Recognition of a Flavobacterium nucleoid-associated protein by a helical minibinder

The surface in question belongs to the nucleoid-associated protein CMP77_07365 of Flavobacterium sp. It comprises a methionine-rich helix near the N terminus, a second helix near the C terminus, and adjoining loops. A 78-residue minibinder lays two helices across it. All structures and binding changes described here are computed, and none is measured in the laboratory.

Target sequence: MFGDIMGMMGKIKETQQKIEETKKRLDTVLVDEQSNDGLLKITLTANRQVKAITVDDSLLEDKEQLEDYLIMVMNKALDKASAVNEAELGAVAKEGMPNIPGLDMFS

Starting binder: PSYLDEAAIQLGRIMDGFKRRLESEEYPVNFDEWRELIKAIRELIELIEADPDVQISAYLRRKFAELERAYEERKRAS

Computed backbone of the complex, before any changes:
Amino acid sequence: MFGDIMGMMGKIKETQQKIEETKKRLDTVLVDEQSNDGLLKITLTANRQVKAITVDDSLLEDKEQLEDYLIMVMNKALDKASAVNEAELGAVAKEGMPNIPGLDMFS
Amino acid sequence: PSYLDEAAIQLGRIMDGFKRRLESEEYPVNFDEWRELIKAIRELIELIEADPDVQISAYLRRKFAELERAYEERKRAS
């Protein structure tokens, strides 16, 4: 008979669980970025939550300079956090789906 | 292409394979098992869409709707 369906469902459920566990773990994975001169530092989680911002006192003297630094470093930090997030979640999702018997290679 | 986009495309191909099983050759179908499989697929789609690209979400929803339709048509014919 075809116990394949229960096996496939089991694989899908296992992948769901691994994705959920990975999403939770990524809340504790930190990424750090900084300006080239080190005057602004930002820490995010891999789920793109801001954990820390450290601003050197010299940046407080020029509001527009601080704003430009914030935009630049935050975007860089978000890109880094997103790359980690995507690599981890995508790998788990992709790795968990292969081996379904009878898939048509031409679809 | 991101890893999530690749995973979504792969899931779409998996759903196409399940759809073809329901539509073409006369495989035995346990409708309770298939219902649970379809539910599990829906839940996986929701997890993948948690941070969605709009185009990938529409793709997955279309493929899932096709699979559900094939299931219901097979069940009605049984």

Initially, the binder's first helix runs along the target from E86 to I100 and reaches M8, while its second follows the target from I5 to K23. Each mutant is compared with the parent, the best design up to that point, whose replacements it inherits.

If R21->L/L44->V were introduced, binding would probably be severely compromised. Binder R21 only grazes the target, whereas L44 rests against target I12 and M97. The shorter valine may fail to reach them, but the mutant has no reliable modelled pose in which to check.

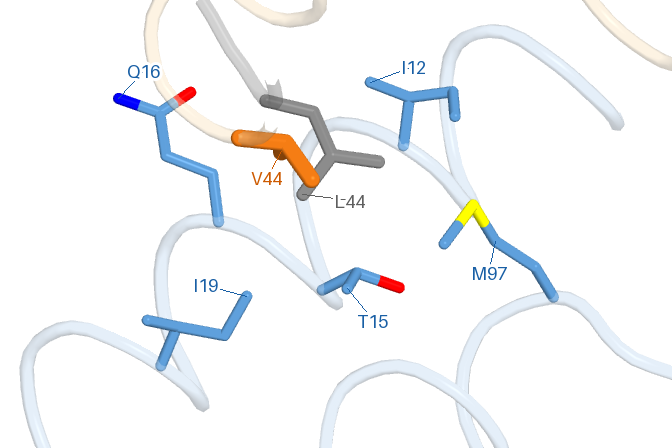
L44->V beside target I12, Q16 and M97, with the old side chain in gray, the new one in orange and target residues in blue. Here and below, any dashes link polar atoms that lie close in one sampled model; only those that persist from model to model count as bonds in the text.

The complex bearing E33->N/L44->G/A50->V is likely much looser than the parent's. Again no dependable pose emerges. Glycine removes the side chain that meets target I12 and M97, and it also tends to destabilize helices. Disturbing binder E33, which lies against target I5 and M6, or A50, near target K23, could add to the damage.

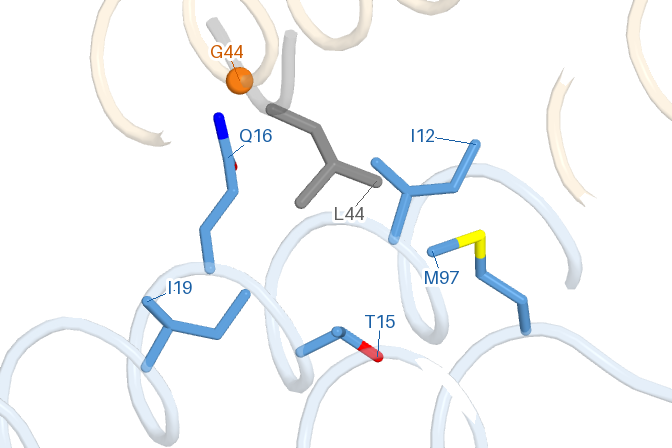
L44->G, superimposed on the parent's pose, near target I12, Q16 and M97.

Modelling F18->L/D51->E suggests better binding. Leucine gives up the phenylalanine's contact with target M8 and merely brushes I5. The longer glutamate trades a salt bridge to target R48 for one to K23, and lies against K23 and L89. Its reach may explain the gain, although binder E43 loses a hydrogen bond to target Q16. This mutant becomes the parent.

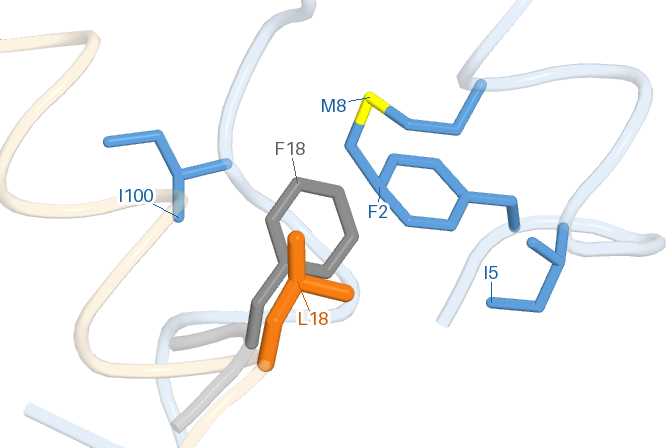
F18->L among target F2, I5, M8 and I100.

For G17->S/E51->R/D53->V, the predicted outlook is negative. Binder E51 and D53 pair with target K23 and R48 in the parent, and both salt bridges disappear. Arginine finds no stable partner, valine only skims target E86, and serine sits lightly by target I100 and P101. This basic patch plausibly prefers an acidic neighbor.

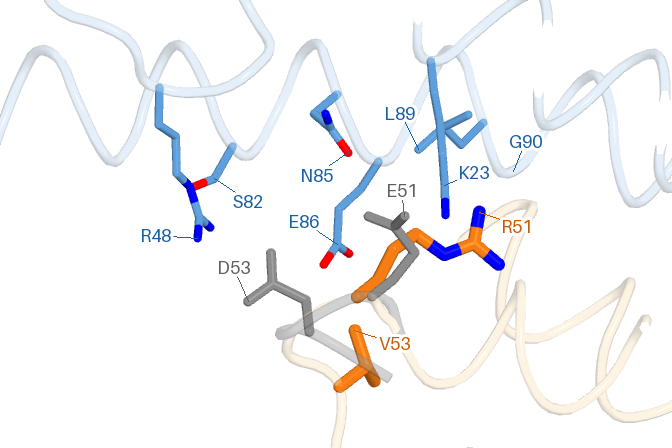
E51->R/D53->V near target K23, R48, E86 and L89.

With R13->I/L44->H, binding would probably be weakened. Binder position 13 has no lasting contact either way. Histidine keeps the leucine's contacts with target I12 and M97 and exchanges Q16 for T15, while binder I41 loses I12. A polar, flat ring may suit this greasy site less well.

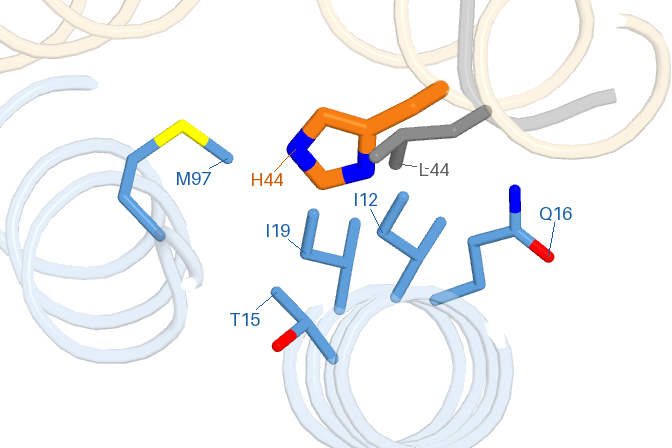
L44->H facing target I12, T15, Q16 and M97.

The L11->K/E43->D mutant likely forms a far looser complex. It cannot be placed on the target with confidence. Binder E43 hardly reaches target Q16, but L11 sits against target M97, so a charge at that nonpolar contact is the more plausible cause.

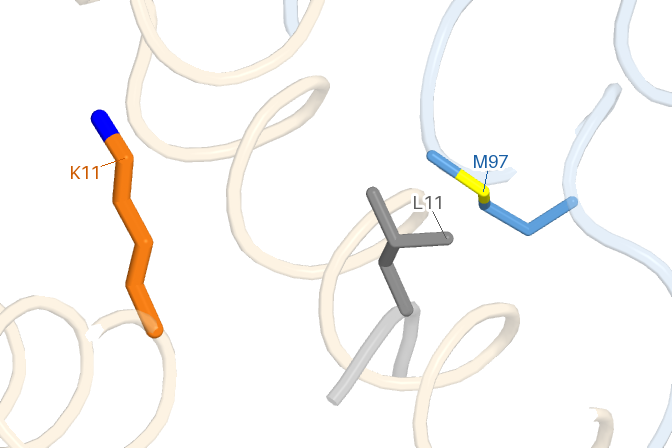
L11->K, laid onto the parent's pose, beside target M97.

Calculations on L11->R/I14->R/E36->D suggest much poorer binding. The arginines replace side chains that meet target M97, P98 and L103, whereas binder E36 only grazes target M9. No trustworthy pose results, perhaps because two charges would have to shed water against hydrophobic partners.

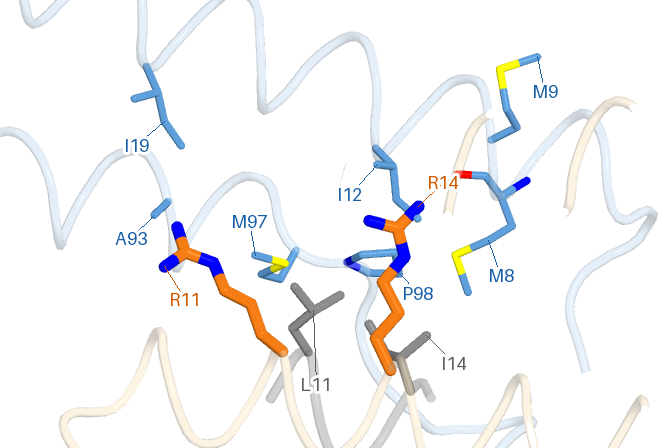
L11->R/I14->R, overlaid on the parent's pose, near target M8, I12, M97 and P98.

The expected effect of Y3->N/L37->V/A40->S is neutral. Asparagine retains target G90 but loses A87, and valine retains target I5 and M9 but loses M8. Serine turns a nonpolar contact with target K13 into a hydrogen bond, which may offset these losses. The parent is kept.

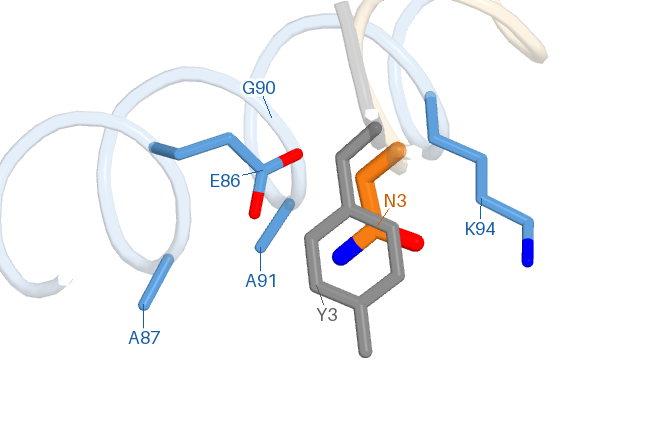
Y3->N beside target E86, A87 and G90.

If Y3->K/R21->M were introduced, binding would probably improve. Tyrosine lies on target A87 and G90; lysine lies along G90 and A91, with a backbone hydrogen bond to target E86. Methionine leaves the arginine's partners, target M1 and F106, for P101, an apt match for an uncharged chain. Either replacement could be responsible, and both are carried forward.

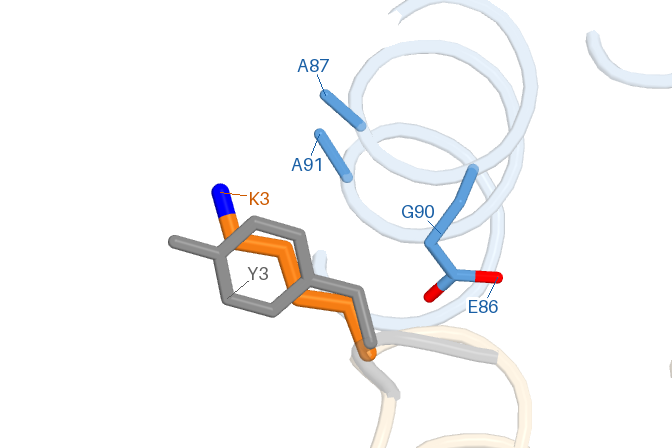
Y3->K next to target E86, A87, G90 and A91.

The complex bearing I14->F/P52->R is likely about as tight as the parent's. Phenylalanine keeps target M8, P98 and P101 and gains I12 while losing M97 and I100, apparently an even exchange of nonpolar contacts. Arginine forfeits the proline's contact with target R48. Neither is retained.

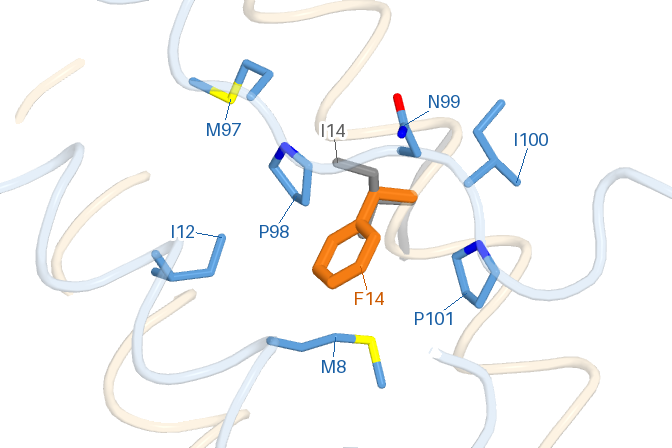
I14->F among target M8, I12, M97, P98 and P101.

Modelling L4->K/A7->E/E36->Y points to far poorer binding. Binder L4 lies on target E86 and G90, and A7 sits close against target A93 and K94, while E36 is peripheral. The pose becomes uncertain, possibly because charged side chains, one much larger than alanine, keep the helices apart.

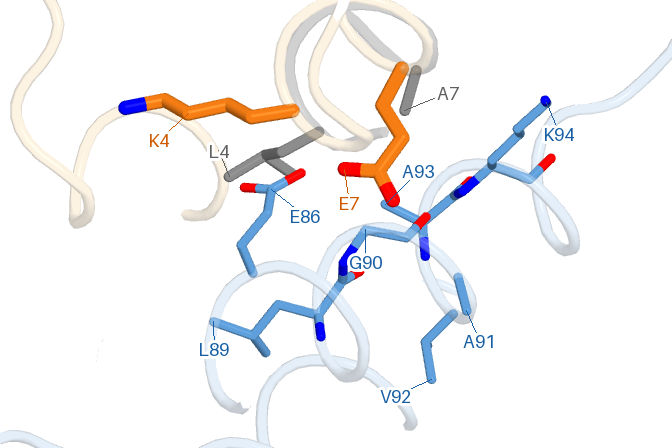
L4->K/A7->E, placed on the parent's pose, along target E86, G90, A93 and K94.

For W34->F/D53->G, the forecast is little change. Phenylalanine meets target I5 as tryptophan does. Glycine drops the salt bridge to target R48, and binder L4 loses a backbone hydrogen bond to target E86. D53 thus seems dispensable here, which shifts suspicion for the earlier triple mutant toward E51->R. The parent stands.

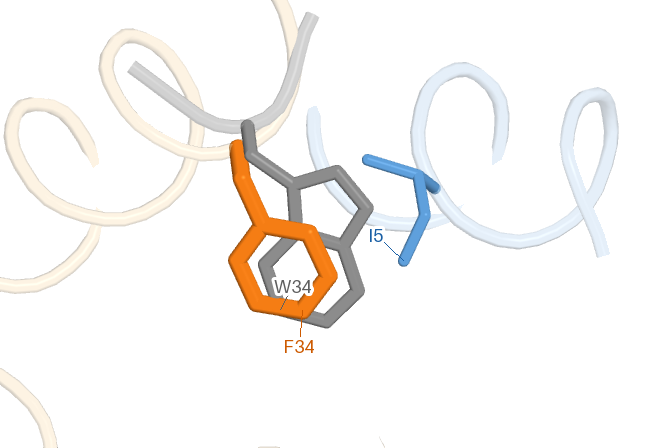
W34->F beside target I5.

With R13->N/G17->A/E36->G, binding would probably be about the same. Asparagine loosens the arginine's contact with target I100, alanine reaches target L103 where glycine only brushes P101, and position 36 still grazes target M9. These positions appear tolerant, and the replacements are set aside.

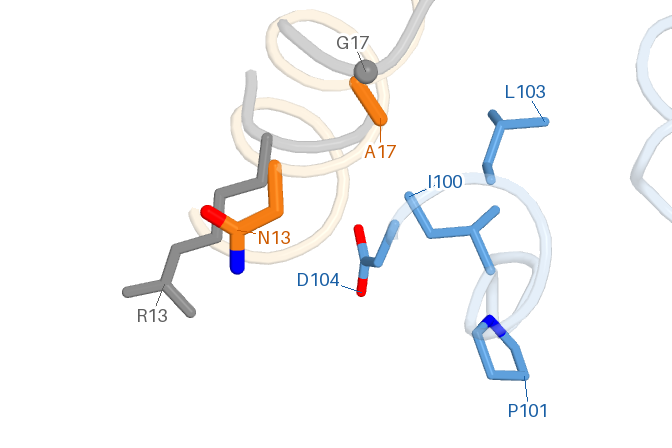
R13->N/G17->A near target I100, P101 and L103.

The I14->K/A50->V complex is likely far looser than the parent's. No convincing pose is found. Binder I14 is surrounded by target M8, M97, P98, I100 and P101, none of which can compensate a charge. Lysine is the natural suspect, although A50->V, at the rim near target K23, has now accompanied two large predicted losses.

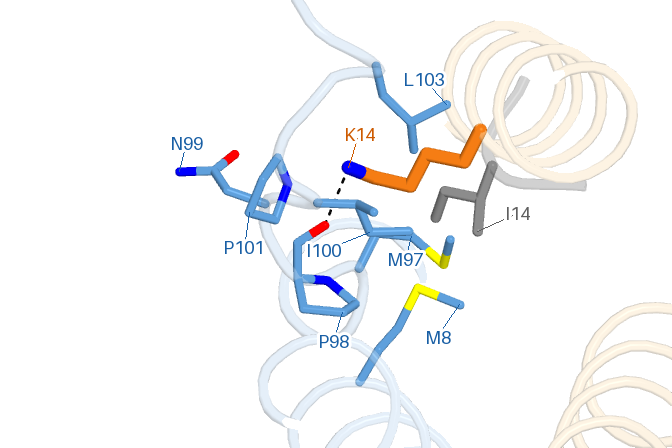
I14->K within target M8, M97, P98, I100 and P101.

Calculations on S2->K/I14->V/E43->K suggest stronger binding. Lysine at position 2 abandons the serine's hydrogen bond to target E86, and valine keeps all the isoleucine's partners except M97. At position 43, where glutamate scarcely reaches target K13 and Q16, lysine lies along Q16 and forms a salt bridge with target E20. That pairing is the likeliest source of the gain, though it is not tested alone. This mutant becomes the parent.

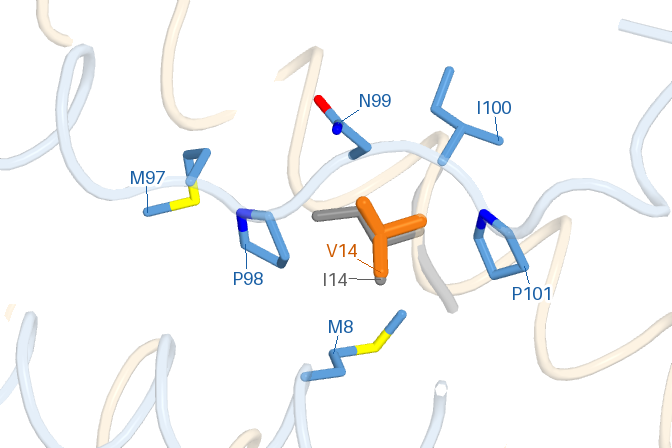
I14->V amid target M8, P98, I100 and P101.

The predicted outlook for L11->W/E33->M/L44->V is strongly negative. Tryptophan adds target I12 and P98 to the leucine's M97 and donates a hydrogen bond to the backbone of target A93. Methionine adds target F2 and I5 to M6. Valine, however, loses target I12 and M97, keeping only Q16. Binder E6 and A7 also lose contacts, so the large indole may displace the helix while valine leaves a gap.

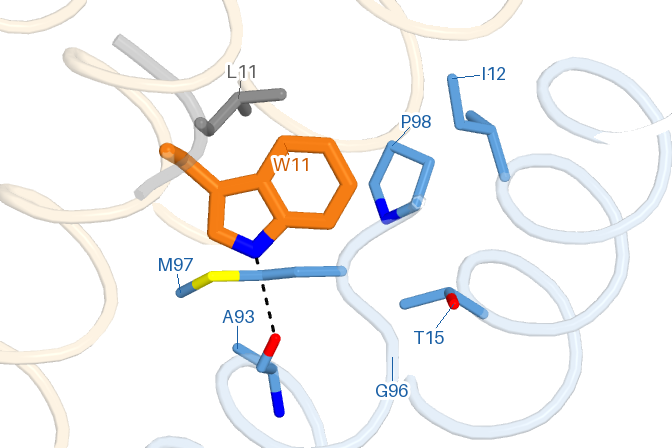
L11->W near target I12, A93, M97 and P98.

If K3->L/L44->Y were introduced, binding would probably be compromised. Leucine keeps target G90 and A91 but not K94. Tyrosine extends the contacts of position 44 to target T15 and I19, yet binder A7 loses target M97 and Q10 loses its hydrogen bond to the backbone of target P98. The ring may prop the partners apart.

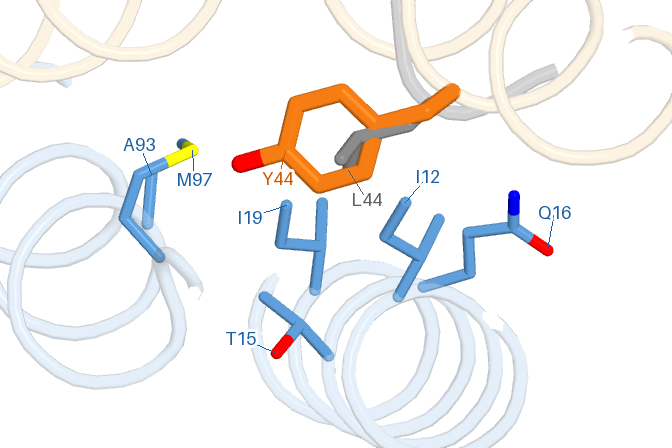
L44->Y against target I12, T15, Q16, I19 and M97.

The complex bearing R20->H/Y27->F/E36->L is likely little different from the parent's. Binder position 20 has no persistent contact, phenylalanine keeps target M1 but loses F2, and leucine touches target M9 more lightly than glutamate does. These edge contacts seem to matter little, and the parent is kept.

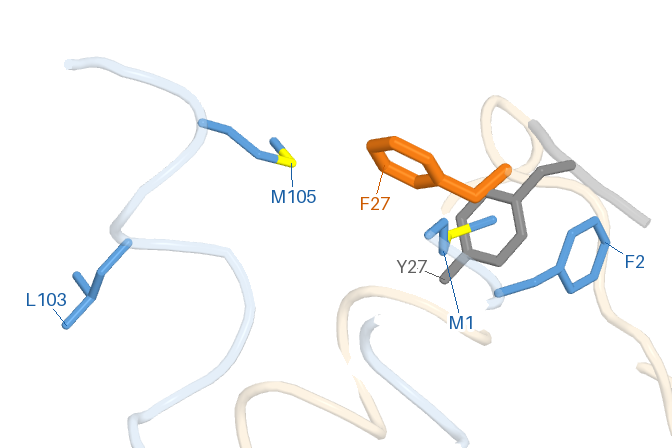
Y27->F near target M1 and F2.

The best design therefore carries S2->K/Y3->K/I14->V/F18->L/R21->M/E43->K/D51->E. It is predicted to bind far better than the starting binder, with a confidently modelled interface.

Final binder: PKKLDEAAIQLGRVMDGLKRMLESEEYPVNFDEWRELIKAIRKLIELIEAEPDVQISAYLRRKFAELERAYEERKRAS

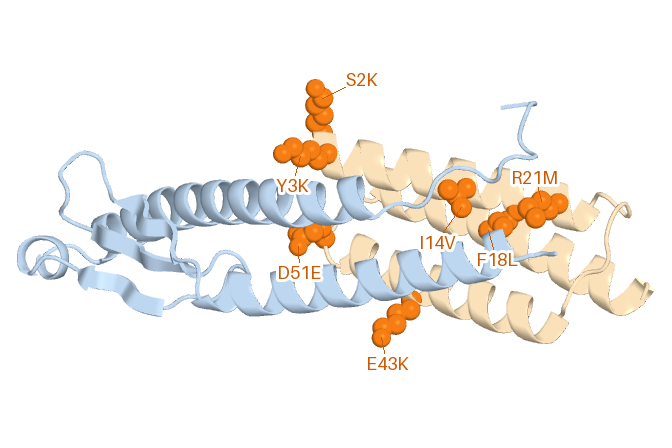
The final complex, with the target in pale blue, the binder in pale orange and the side chains that differ from the start as orange spheres.

The predictions favor a nonpolar center of moderately sized side chains. Binder L11 rests on target M97, and L44 spans target I12, Q16 and M97. Every mutant altering either leucine fares worse, although each includes other replacements. Position 14, facing target M8 and the P98 to P101 loop, accommodates valine, isoleucine or phenylalanine. Binder L4 and a small A7 suit the close approach to target G90 and A93, while L18 and M21 cover target P101.

Around this center, the predictions favor lysine at binder position 3 along target G90 to K94, lysine at 43 opposite target E20, and glutamate at 51 by the basic patch, where it finally pairs with target R48 and hydrogen bonds to N85. Binder positions 20, 27, 34 and 36 appear more forgiving. They disfavor charge at 11 or 14, bulk at 11, a shorter side chain or a ring at 44 and, less certainly, charge at 4 and 7 or arginine at 51.